# Edits to a minibinder against a putative restriction endonuclease domain-containing protein

The starting design is a 65-residue minibinder: QKKKSKAKIVLSLSKKKLKVILPDGEEVDLSKEFESVFDDDDLSEDEKEEKIQEILDAAFDLLKQ

Its target is a bacterial putative restriction endonuclease domain-containing protein, or possibly one domain of it: MGRSLKETVLTEEKSYTIADIYAMADGEHAELIDGQIYAMSPPSFTHQKISRELFFHIVSYIKKNGGNCEVLAAPFAVFLNNDEKNYLEPDISVICDTSKLDEQGCHGAPDWIIEIVSPSSRSRDYMKKMLKYGTAGVREYWIVDPEKRQVTVYGFEKETMEQYAFGEEICVGIFADLSICLL

This is the structural model for those sequences.
Amino acid sequence: MGRSLKETVLTEEKSYTIADIYAMADGEHAELIDGQIYAMSPPSFTHQKISRELFFHIVSYIKKNGGNCEVLAAPFAVFLNNDEKNYLEPDISVICDTSKLDEQGCHGAPDWIIEIVSPSSRSRDYMKKMLKYGTAGVREYWIVDPEKRQVTVYGFEKETMEQYAFGEEICVGIFADLSICLL
Amino acid sequence: QKKKSKAKIVLSLSKKKLKVILPDGEEVDLSKEFESVFDDDDLSEDEKEEKIQEILDAAFDLLKQ
């Protein structure tokens, strides 16, 4: 799972809640942003390879350095605003305040979110997520685009937005000595 | 400092500021355009998001000069 947003046909009068997400047909996954449902498609092989590589580097770093952070791969629920109108399943979530975690998911903003885009996604959909994550208190947000072979890094605390090509070393803003290079 | 380094974008959502720092250290301030989108009561949320995307795309295009 854990893939990109799809375009959704919205009606003016529809505003959904998390209860509507739970009422969906078995096997269907969706995200909810300000009451609007965005269906999710199964991830490609390329998406899964990148997700695996990122997850491995992050979990290895956390274990080696003895920190309290957790790293979770989709499917994993993020109740971003602690309200009934916002429900997300980022490809990778790093949470360093573990009091936000329970058996249902993450309640509030993760410290770092990574999304791996699919060919069916629009950059405007990830713009919506960038704005939502930044205002909710996410500290760092990565958009990994395998087609463009590009990583966009939003460092909300540093107030920076940078782009890197695959093959470049990317210093992770929330971890002083973690760098990642996607090939 | 005026390093020949990777260009970057300064983005503050809370301050509604947007600035492009070119490789030679020159700065292009897009904050007025950026802030005006948030203040435009005639735009729907979808329209605001589209305009913000256009402004950020323009900012990334400046990095490619």

All structures and binding effects here are computed, not measured.

The binder's first strand pairs with a target strand, with backbone hydrogen bonds from I9 to target M161 and from L11 to target E159. Binder S12 and K15 also hold target E159, by a hydrogen bond and a salt bridge, and K6 bonds to the backbone of target Q163. Binder L11 rests on target M130 and Y154, while loop residue L13 sits among target M130, L131, G134 and F156. Along the binder's second helix, E49 pairs with target K128, and I52, Q53, L56 and F60 cover a surface running from target S123 and M127 to M161 and Q163. This design is the current lead at the outset, and every edit is to the binder.

Mutant 1. E49W is predicted to come out behind the current lead. Tryptophan at this second-helix position lies against target K128 and L131 but cannot keep the salt bridge to K128. The pose shifts, adding hydrogen bonds to target Y154 and R124, but binder K15 loses target E159, some hydrophobic contacts lapse, and binder D46 nears the like-charged target E12. The lost charge pairs probably outweigh the gains, and the edit is dropped.

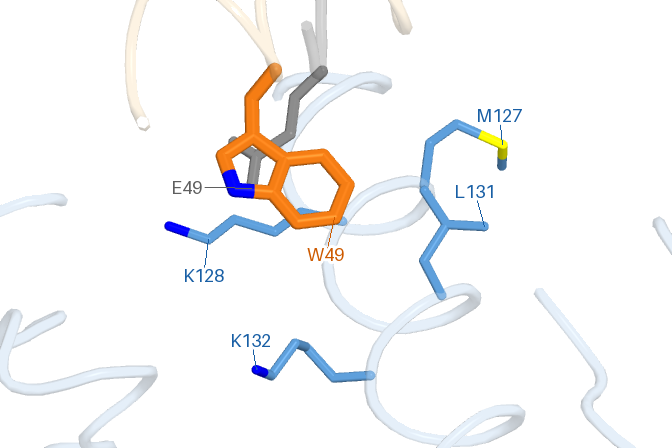
E49W near target M127, K128 and L131, with the old side chain gray, the new one orange and target residues blue. Dashes in these pictures mark polar contacts in a single prediction; some don't hold up in repeat predictions, and the text doesn't count them.

Mutant 2. Given I9L/L11I, the binder is expected to bind far worse. Both first-strand residues previously paired with the target strand, their side chains covering target M161, M130 and Y154. Now the binder cannot be placed reliably. The edits only move a branch point, so exact shape seems important at one or both sites. Neither is kept.

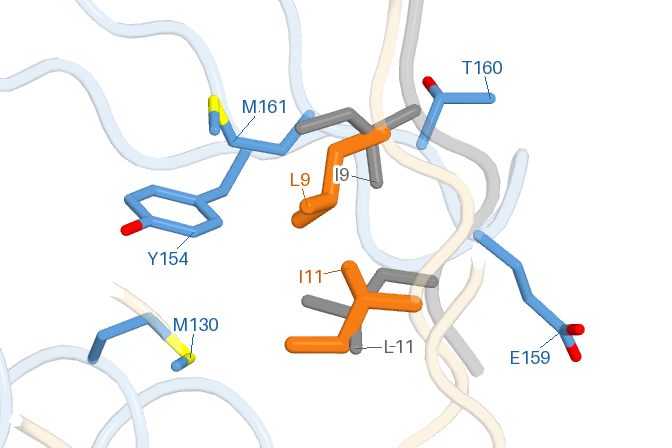
I9L/L11I with target M130, Y154, E159 and M161.

Mutant 3. F60Y seems to hurt predicted binding. On the second helix, tyrosine meets target M161 and Q163 just as phenylalanine does. However, binder L56 loses target M161, and binder E49 approaches the like-charged target D34. Making room for the hydroxyl may disturb how the helix sits. The current lead stands.

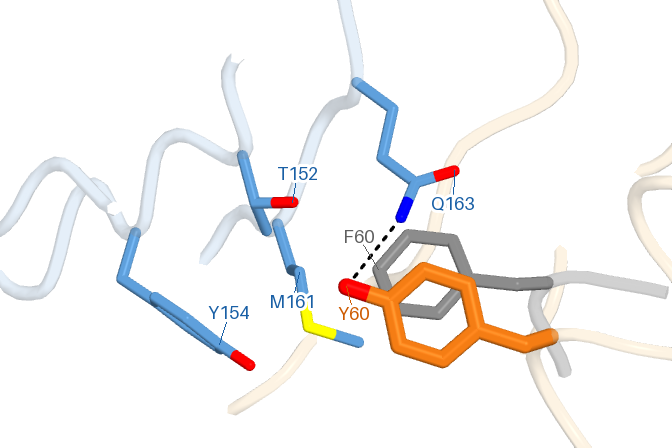
F60Y with target Y154, M161 and Q163.

Mutant 4. S12F/L56F should, by prediction, fall far behind the current lead. On the binder strand, F12 still touches target E159 but lacks serine's hydrogen bond. On the helix, F56 adds target M130 to M127 and M161. Elsewhere, binder K15 loses its salt bridge, L11 leaves target Y154 and I52 leaves target M127. Lost polar bonds and crowding are both plausible causes, and both edits are dropped.

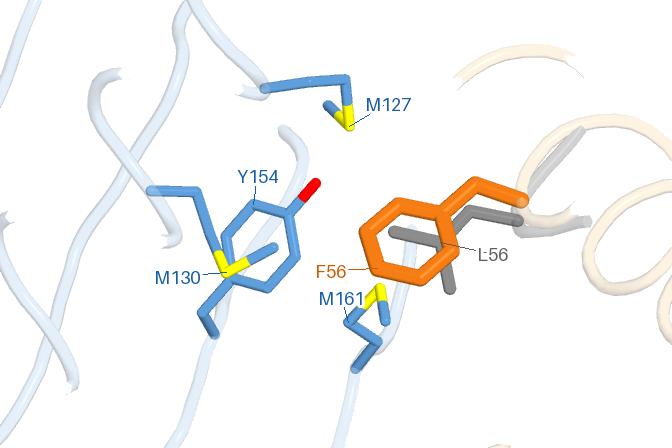
L56F with target M127, M130, Y154 and M161.

Mutant 5. With L11Q/F60W, the binder is predicted to bind much worse. Previously L11 lay on target M130 and Y154, and F60 on target M161 and Q163. No dependable binding arrangement remains. A polar amide in a greasy patch could be responsible, as could a larger ring on the helix. The current lead is unchanged.

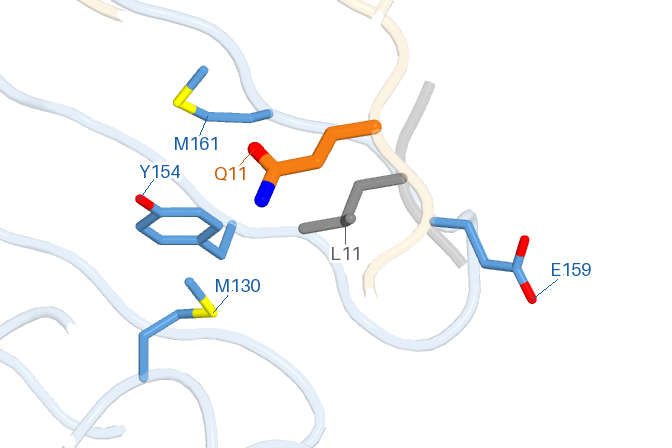
L11Q with target M130, Y154, E159 and M161.

Mutant 6. Q1N/K4P/S5N seems not to matter for modelled binding. These residues lie in the binder's N-terminal loop and make no lasting contact with the target before or after, which may be why even proline is tolerated. The edits are not carried forward.

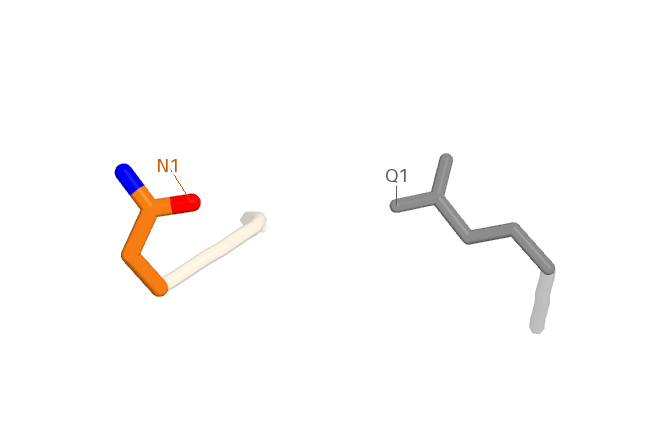
Q1N, with the old binder laid onto the new pose and no target residue near enough to draw.

Mutant 7. F60L is predicted to come out ahead of the current lead. Leucine keeps the contacts with target M161 and Q163, while binder L11 loses target M130, so the contacts alone do not explain the gain. Since tyrosine does worse here, a smaller aliphatic side chain may simply fit this surface better. This mutant becomes the current lead.

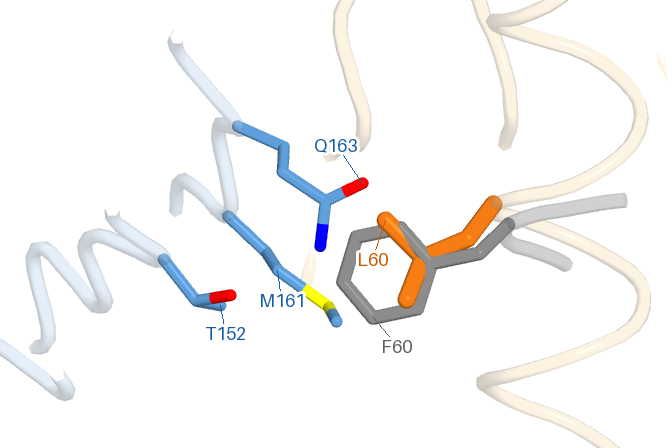
F60L with target T152, M161 and Q163.

Mutant 8. Given K3D/L43M/Q53K, the binder is expected to bind better. Loop positions 3 and 43 have no steady target partner in either form. In the current lead, helix residue Q53 rests on target M127, and K53 reaches target S123 as well. Binder K6 loses its bond to target Q163. Lysine's long hydrocarbon stem may suit the methionine, but its share of the gain is not isolated. All three edits are carried forward.

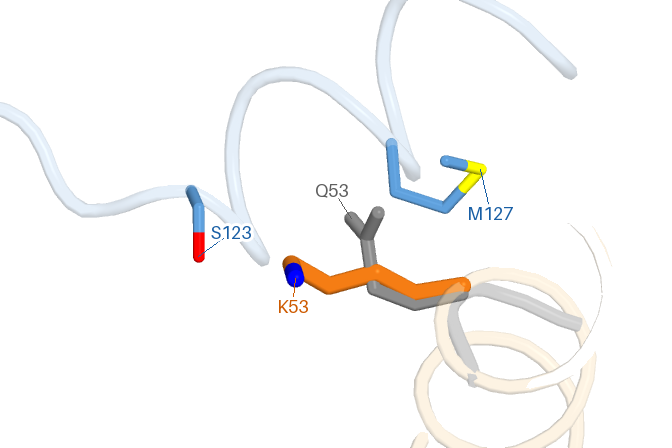
Q53K with target S123 and M127.

Mutant 9. K48R/L63A seems to help predicted binding. Neither second-helix position holds the target before or after, but binder K64 gains a hydrogen bond to target Q163. The effect may be indirect, with the helix end settling differently, and cannot be assigned to one edit. Both join the current lead.

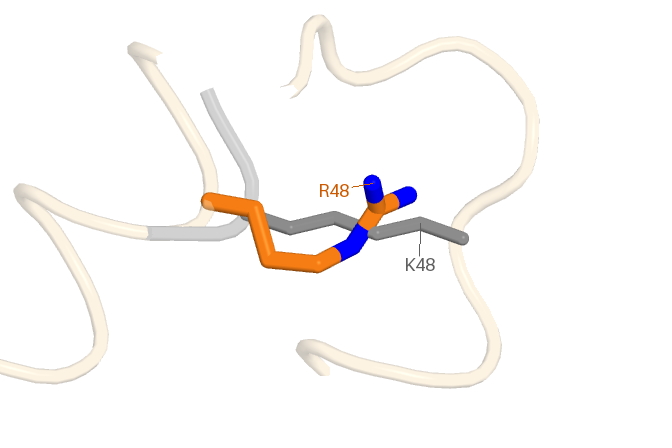
K48R, with no target residue near enough to draw.

Mutant 10. K6H/E49K is computed to land far behind the current lead. Binder K6 only grazed target Y164, whereas E49 formed the salt bridge with target K128. After the edits, no reliable placement emerges. Setting lysine against lysine is the likelier cause and agrees with E49W, though K6H may contribute. Both are dropped.

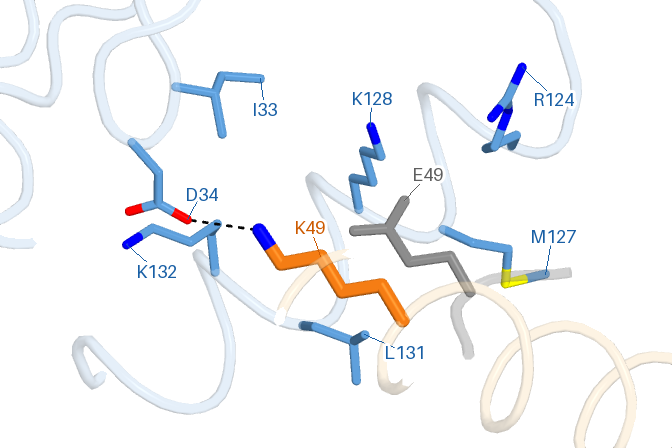
E49K with target D34, R124, K128 and K132 among its neighbours.

Mutant 11. With L22F, the binder is predicted to bind about as well as before. Neither side chain engages the target from this site on the second strand, so the added ring probably has little to offer the interface. The current lead keeps L22.

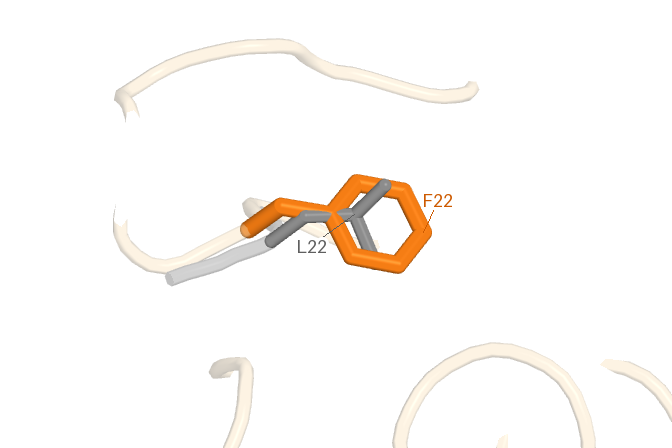
L22F, with no target residue close enough to show.

Mutant 12. K17I seems to make little difference to computed binding. This second-strand position also lacks a stable target contact, whether charged or hydrophobic. The edit is left out.

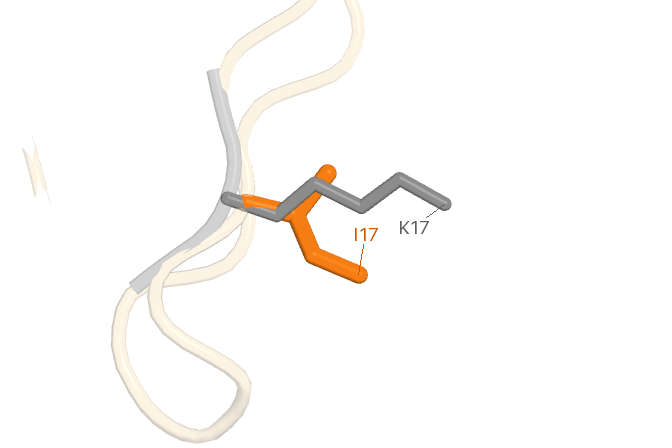
K17I, with no target residue within drawing range.

Mutant 13. Q1N/E50A/L62V is predicted to come out about level with the current lead. Binder N1 loses a faint touch on target C171, and second-helix A50 only brushes target R124, where glutamate lay against it. Position 62 stays clear of the target. The weakened contacts appear to count for little, and the current lead stands.

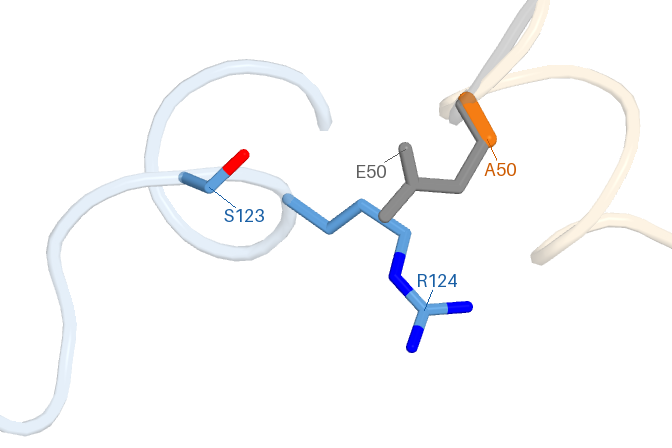
E50A with target S123 and R124.

Mutant 14. Given Q1N/E50A/K51R, the binder is expected to bind much the same. The touch on target C171 goes again, A50 this time keeps contact with target R124, and helix position 51 has no steady partner either way. As in the previous mutant, E50's charge seems dispensable despite the nearby arginine. None of the edits is kept.

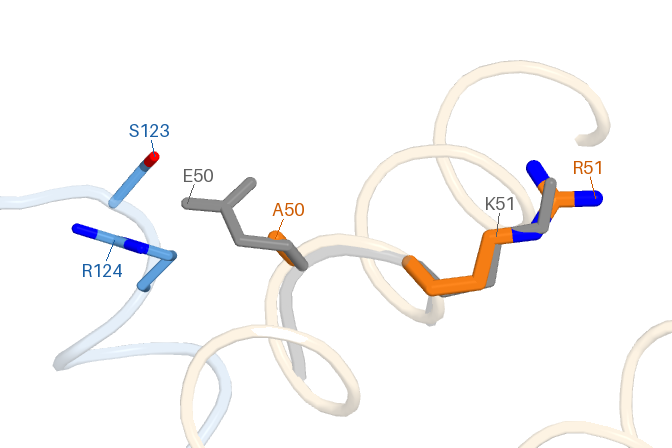
E50A/K51R with target S123 and R124.

Mutant 15. L13F/L60I seems to hurt predicted binding severely. In the binder loop, F13 retains target M130, L131 and F156 but loses G134. On the helix, I60 still meets target M161 and Q163, and binder K15 gains contact with target E159. The ring may fit the hollow by the glycine poorly, or β-branched isoleucine may suit the helix less, but these small contact changes do not account for so large a drop. Both edits are dropped.

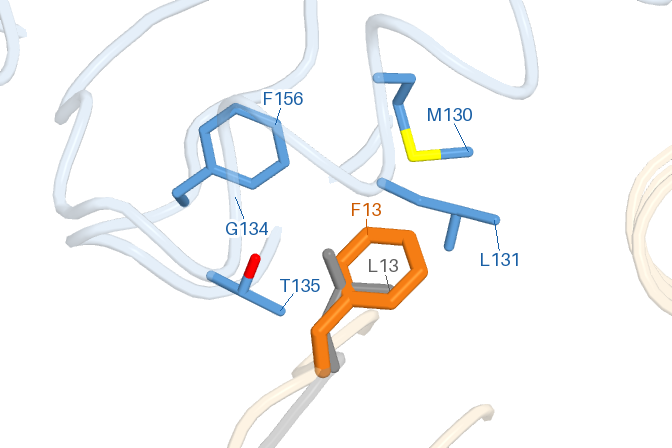
L13F with target M130, L131, G134 and F156.

The best design is mutant 9, which carries K3D/L43M/K48R/Q53K/F60L/L63A. It is predicted to bind far better than the start, with a confidently modelled interface.

Final sequence: QKDKSKAKIVLSLSKKKLKVILPDGEEVDLSKEFESVFDDDDMSEDEREEKIKEILDAALDLAKQ

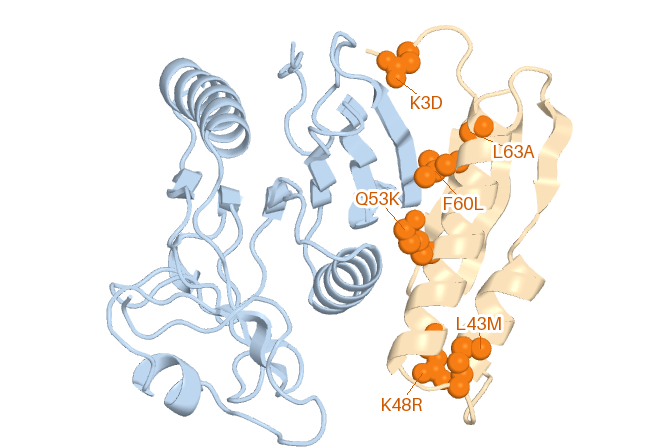
The final complex, with the target pale blue, the binder pale orange and side chains that differ from the start as orange spheres.

Against this target, the predictions favor a binder strand that pairs with target E159 and M161 through I9 and L11, with S12 and K15 as polar partners for E159. They favor leucine at binder position 13, against target M130, L131, G134 and F156. On the second helix, they favor an acidic residue at 49 facing target K128, aliphatic I52 and L56 over the hydrophobic surface, and leucine over an aromatic ring at 60. Binder K53 against target S123 and M127, and K64 bonded to target Q163, accompany gains without being individually established.

The predictions argue against giving up the salt bridges or enlarging position 60. Reshaping or adding polarity to the strand's hydrophobic residues, and placing rings at 12, 13 or 56, also look unfavorable, though that evidence comes from paired edits. The N-terminal tip and binder positions 17, 22, 50, 51 and 62 appear tolerant of the changes tried.